A minibinder against an archaeal DUF3368 domain

The surface that the binder covers on this archaeal DUF3368 domain-containing protein is mostly helical. At its centre is a helix with exposed hydrophobic side chains, bordered by loops and charged residues. Every structure and outcome here is computed, and no binding has been measured.

The target sequence is: MPVIDASVLIVSGKSGRLALLKELFGSVTVSKEVRDEALRKPGSAEAIALENAVKENWVVVKGTSPPDGTLGKGESSSISLAIQEKDILIIDDRKVAFVASTMGMECRGTPYLLFLGLKRGIIRDRKETIELLAVFVANGLYLSSDVIAEFYALLERM

The starting design, a 65-residue minibinder, is: MSERFEERFEELEERAAALGPPLLELARKFWHYVQLLTGDEQRERTLERFREAIEDDPDVFARRI

Folding the sequences together gives this model.
Amino acid sequence: MPVIDASVLIVSGKSGRLALLKELFGSVTVSKEVRDEALRKPGSAEAIALENAVKENWVVVKGTSPPDGTLGKGESSSISLAIQEKDILIIDDRKVAFVASTMGMECRGTPYLLFLGLKRGIIRDRKETIELLAVFVANGLYLSSDVIAEFYALLERM
Amino acid sequence: MSERFEERFEELEERAAALGPPLLELARKFWHYVQLLTGDEQRERTLERFREAIEDDPDVFARRI
């Protein structure tokens, strides 16, 4: 089951597009620590969206082994859960993604989700894909210029 | 965690520090996360992958779509 990091949940939830994860993957998993981080603002759009997704059973909350308070931060718990699940980690922090990749994990960022959504026809066209990226950036997605350039290059080849 | 593995990491951390603060920060994140692995062989393979990656060009490895 794909593992989702907190920033991805929060950005997609604030953007009203958390359901994109369901459409792409059917179901996804998050650590208890990541759930708690995404719920820190009760009544927020991202908290409501996550609560509904858990109630609807397409976001599955899992404990990591070992449960460790010093390693229980959102990023560490997402890495531990991805080791346990033996599946893709969706995370936007490039340094964490780099380290996780040296451990043999497949790591992808939010721009990959948008590209995959377009490729599968979940997102209608390139214009809508670019507009959705802009919405995610407005809601806290940070992208370096090289990631943005790669994203546009991939869209051009479609 | 073996004493030999720690010595190898310390050498790598020193090299990362000489290359600058961004690589030192990356090496310290690596040390934190490698402890999540339970097998000595897996830890040593991961250390070698990390060493090779920072020597070749870590910014290239960080770019993923």

Trial 1 makes L26Q/R49E/F50M/A62P. In the starting binder, Leu26 touches the target's Lys95, Phe98 and Val99, and Phe50 touches Phe98 and Thr102. Arg49 hydrogen-bonds to the Thr102 backbone, and Ala62 uses its own backbone to bond to Arg94. The result is a large predicted loss, with no reliable placement of the binder. Weakened hydrophobic packing and disrupted hydrogen bonds are both plausible causes, but the four substitutions cannot be separated.

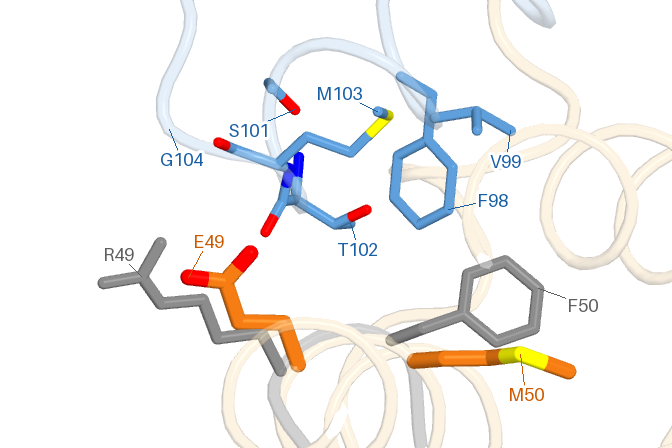
R49E and F50M overlaid on the earlier pose near Phe98 and Thr102, with old side chains gray, new ones orange and target residues blue. These views use one predicted model apiece and draw its polar contacts as dashes; a bond that most other predictions lack is treated as absent in the text.

Trial 2, F61S, replaces a ring in the binder's fourth helix that lies against the target's Phe98. Predicted affinity is essentially unchanged. Ser61 makes no lasting contact with the target, so the ring seems dispensable in this design, perhaps because several other binder residues also cover Phe98.

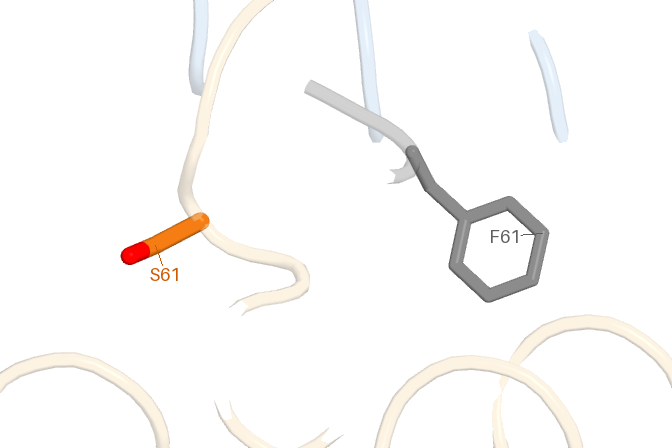
F61S, with the old binder overlaid on the new pose and no target residue close enough to draw.

Trial 3 combines R49L/A53V/F61K/A62W. The binder's Ala53 and Phe61 both meet the target's Phe98, while Arg49 and Ala62 bond to Thr102 and Arg94, respectively. The variant ranks far lower and finds no convincing pose. Leucine cannot make arginine's side-chain hydrogen bond, and valine may crowd Phe98, though neither is tested alone.

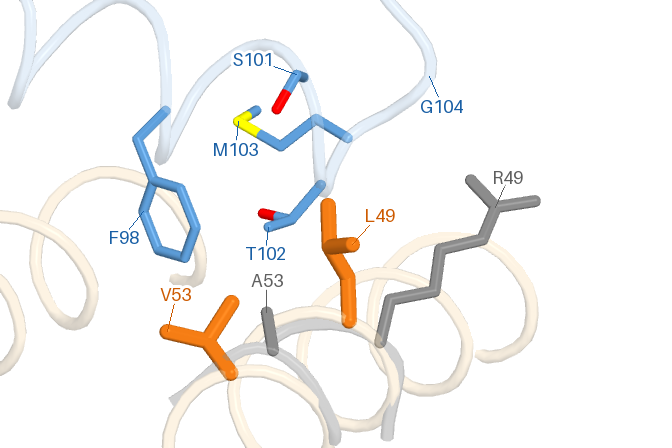
R49L and A53V overlaid on the earlier pose near the target's Phe98 and Thr102.

Trial 4 is L36S, at a second-helix leucine that rests against the target's Ile79. Predicted affinity decreases sharply, and the binder's position becomes uncertain. A short, polar serine probably leaves this hydrophobic spot uncovered.

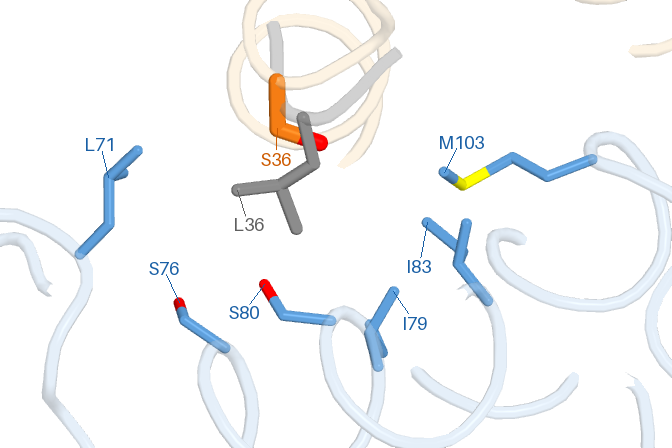
L36S overlaid on the earlier pose near the target's Leu71, Ile79 and Ile83.

Trial 5, A53F, changes the third-helix alanine facing the target's Phe98. It scores far below the running best, without a dependable pose. Two aromatic rings can pack well together, but here there may be room for little more than a methyl group.

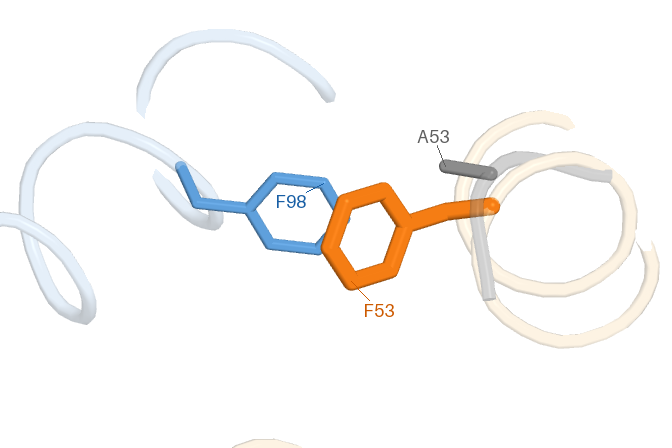
A53F overlaid on the earlier pose beside the target's Phe98.

Trial 6 makes L37V in a binder loop, where leucine touches the target's Met103. The ranking holds about level, and the substitution is not kept. Val37 still reaches Met103, suggesting that a shorter hydrophobic side chain suffices. Elsewhere, the backbone of the binder's Arg64 gains a hydrogen bond to Arg94, while its Lys29 loses a salt bridge to Glu75.

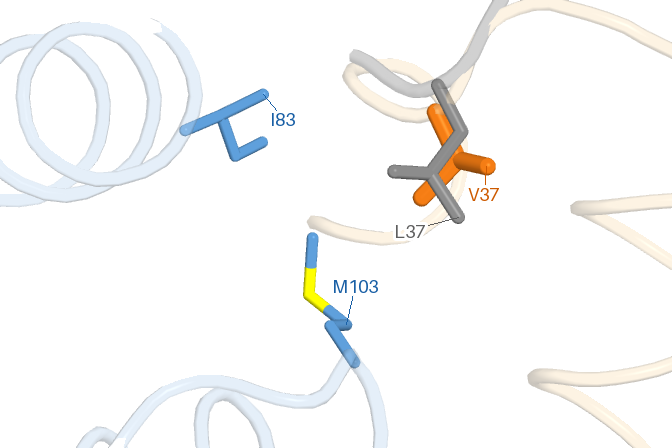
L37V with the target's Ile83 and Met103.

Trial 7 introduces H32F/Y33H/T46F/A62Q. The binder's His32 touches the target's Leu71, Thr46 touches Thr102 and Met103, and Ala62 bonds to Arg94. Tyr33 hydrogen-bonds to Glu75 and lies among Ser76, Ile79, Val96, Val99 and Met103. A large predicted loss follows, and no trustworthy complex emerges. A polar histidine may suit that largely hydrophobic pocket poorly, or a ring at 46 may be too bulky; the trial does not distinguish them.

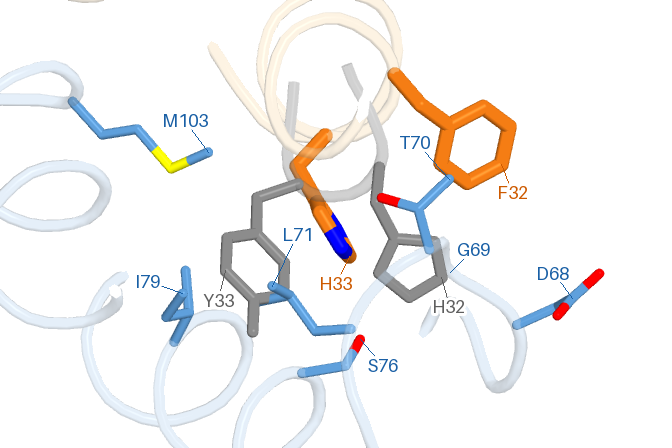
Y33H and H32F near the target's Leu71, Ile79 and Met103.

Trial 8, F30Q, alters a second-helix phenylalanine in contact with the target's Val99. The design ranks lower and cannot be placed with confidence. Glutamine's amide is likely a poor partner for valine, which offers it no side-chain hydrogen bond.

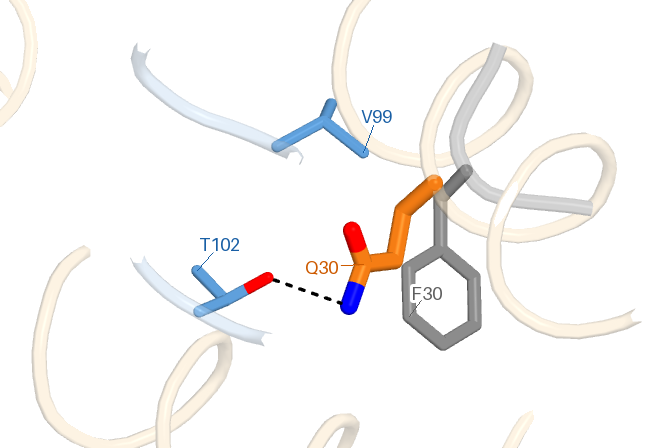
F30Q with the target's Val99 and Thr102.

Trial 9 is T46V, at the third-helix threonine touching the target's Thr102 and Met103. There is no clear predicted change, so threonine stays. Val46 retains only Met103, while the binder's Lys29 picks up Val96 and its Ile65 picks up Pro111. Valine has nearly the shape of threonine, so the threonine hydroxyl appears to contribute little.

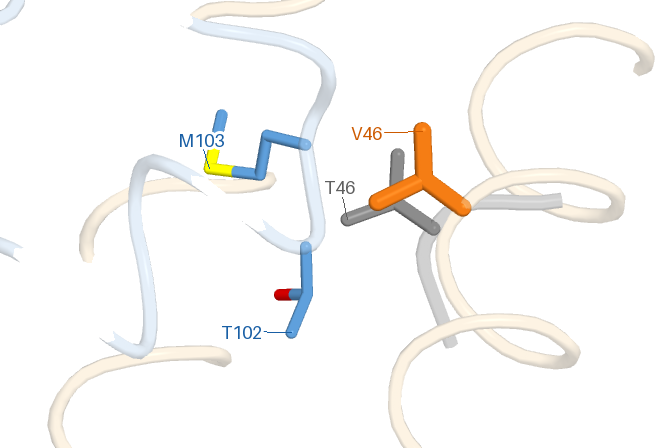
T46V with the target's Thr102 and Met103.

Trial 10, A53Y, returns to the alanine against the target's Phe98. Predicted affinity decreases, and the pose is again unresolved. As with phenylalanine, crowding is the likely cause, although nothing in the contacts explains why tyrosine costs less.

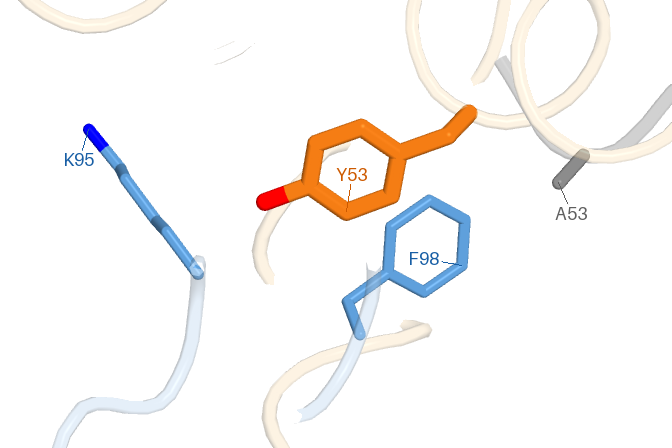
A53Y with the target's Lys95 and Phe98.

Trial 11, T46S, revisits the threonine beside the target's Thr102 and Met103. It brings a large predicted gain and becomes the running best. Ser46 touches only Met103, while the binder's Leu37 now reaches Ile83 and its Ile65 reaches Pro111. Valine gave similar contacts without the benefit, so contacts alone do not account for the gain. Threonine and valine both branch next to the backbone, and the smaller, unbranched serine may let the helix settle more comfortably.

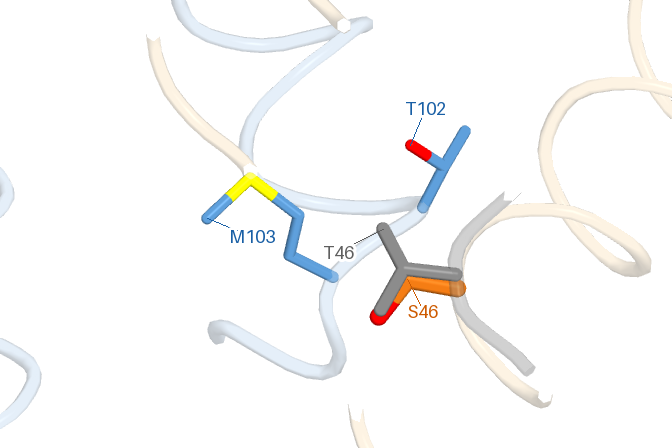
T46S with the target's Thr102 and Met103.

Trial 12 adds H32E/Y33L/V60G/A62R to the Ser46 design. In that binder, His32 touches the target's Leu71, and Tyr33 bonds to Glu75 while contacting Ile79, Val99 and Met103. Val60 meets Phe98, and Ala62 only grazes Arg94, Ser144 and Asp146. The variant scores above the running best, and all four substitutions carry forward. Leu33 keeps the hydrophobic contacts without the Glu75 bond, Glu32 merely brushes Leu71, and Gly60 has no persistent partner. Arg62 bonds through its backbone to Arg94 and lies against Asp146, whose negative charge should suit it. The binder's Lys29 also gains Val99, and Ile65 forms a backbone-to-backbone bond with Gly109. Better anchoring of the binder's tail may help, but no single substitution can take the credit.

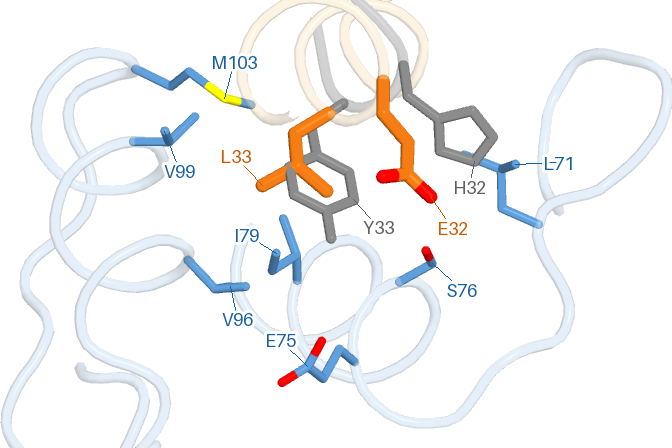
Y33L and H32E near the target's Leu71, Glu75, Ile79, Val99 and Met103.

Trial 13 changes the binder's C-terminal end with F61T/R63V/R64H/I65F. Phe61 now touches the target's Lys95 and Phe98, and Arg63 skims Arg94, Asp146 and Glu150. Arg64 touches Phe98 and bonds to the Cys107 backbone, while Ile65 bonds to Gly109 and contacts Val147, Glu150 and Leu154. The outcome is a predicted loss. Phe65 spreads further, adding Pro111, Tyr112 and Phe151, and its backbone bonds to Arg108 instead. Thr61 takes over the backbone bond to Arg94 from Arg62, Val63 touches Arg94, and His64 sits only loosely by Cys107 and Arg108. The tail seems to have shifted, and the broader contact at its tip apparently does not repay what is lost.

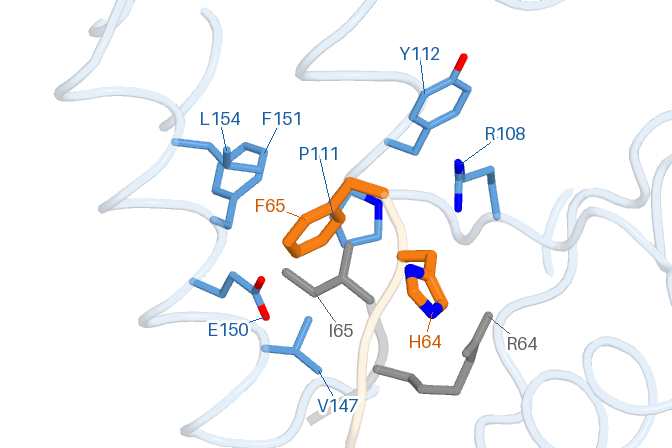
I65F and R64H near the target's Arg108, Pro111, Tyr112 and Phe151, with the old binder overlaid on the new pose.

Trial 14 makes R64H alone, replacing the arginine that touches the target's Phe98 and bonds to the Cys107 backbone. Predicted affinity increases, making this the running best. His64 hydrogen-bonds to the backbones of Ile91 and Gly109 and nestles among Arg94, Ala97, Cys107 and Arg108. A compact ring that can both donate and accept hydrogen bonds probably fits this niche better than a long cation flanked by target arginines. Its loose fit in trial 13 suggests that it depends on its neighbours for positioning.

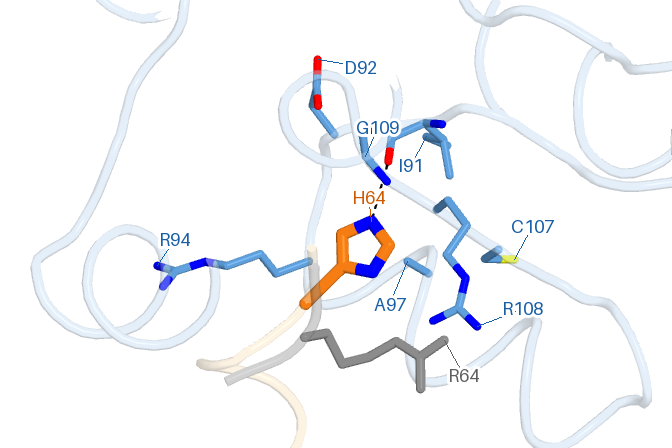
R64H with the target's Ile91, Arg94, Cys107, Arg108 and Gly109.

Trial 15, F50Q, changes the third-helix ring lying against the target's Phe98 and Thr102. The design ranks far lower, with no credible pose. Glutamine presumably cannot replace the broad nonpolar face of phenylalanine, a reading consistent with the loss in trial 1, which included methionine here.

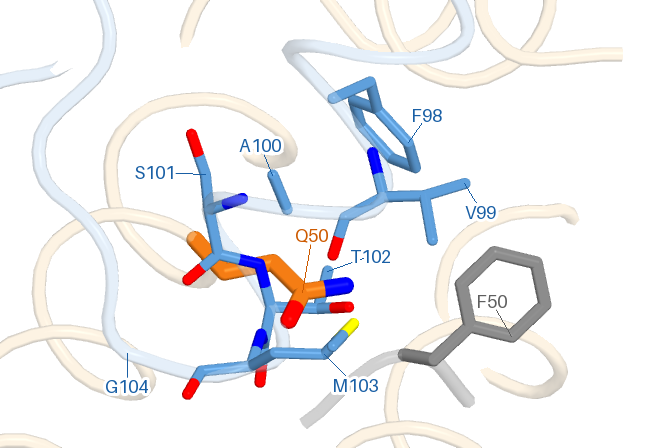
F50Q overlaid on the earlier pose near the target's Phe98, Val99 and Thr102.

Trial 16 is F61T alone, at the phenylalanine touching the target's Lys95 and Phe98. Predicted affinity decreases steeply. Thr61 holds no stable target contact, the binder's Arg62 loses both Arg94 and Asp146, and Ile65 loses its bond to Gly109. Serine was tolerated here in the starting design, so the ring may have become important as a brace for the remodelled tail. Threonine's branching could also strain the helix.

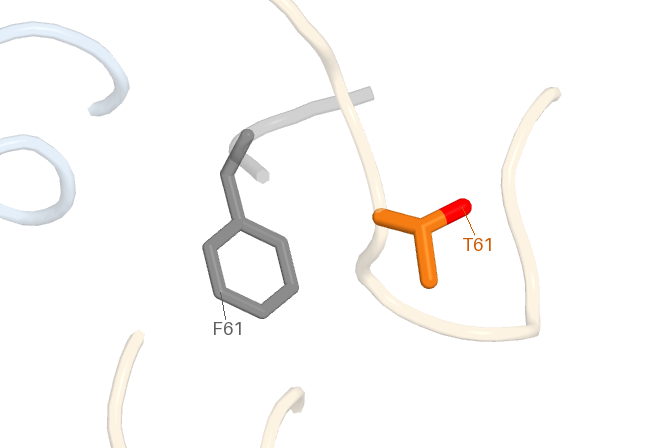
F61T, with the old binder overlaid on the new pose and no target residue close enough to draw.

The overall best is the design from trial 14, which carries H32E/Y33L/T46S/V60G/A62R/R64H. It ranks far above the start and has a confidently predicted interface.

Its sequence is: MSERFEERFEELEERAAALGPPLLELARKFWELVQLLTGDEQRERSLERFREAIEDDPDGFRRHI

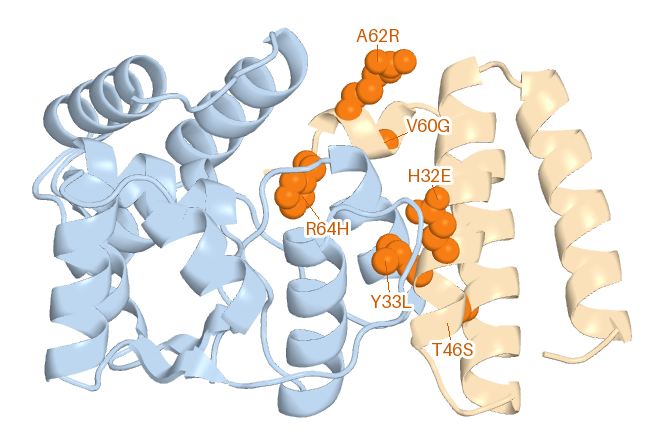
The final complex, with the target pale blue, the binder pale orange and side chains that differ from the start as orange spheres.

The predictions favor a binder that covers the target's Phe98, Val99, Met103 and Ile79 with well-fitted hydrophobic side chains. Single substitutions support phenylalanine at binder positions 30 and 50 and leucine at 36, while Leu26 and Leu33 complete the patch and position 37 accepts leucine or valine. Small residues are preferred close to the target's central helix, with alanine at 53 and serine at 46. Around the edge, the best model retains Glu25's salt bridge to Lys95 and Arg49's bond to the Thr102 backbone, though neither is tested alone.

At the tail, the predictions favor His64 bonding to the target's backbone at Ile91 and Gly109, supported by Phe61, with Arg62 beside Asp146 and Ile65 against Pro111, Phe151 and Leu154. They disfavor polar replacements at 30, 36 and 50, aromatic rings at 53, and threonine at 61 once the tail is anchored.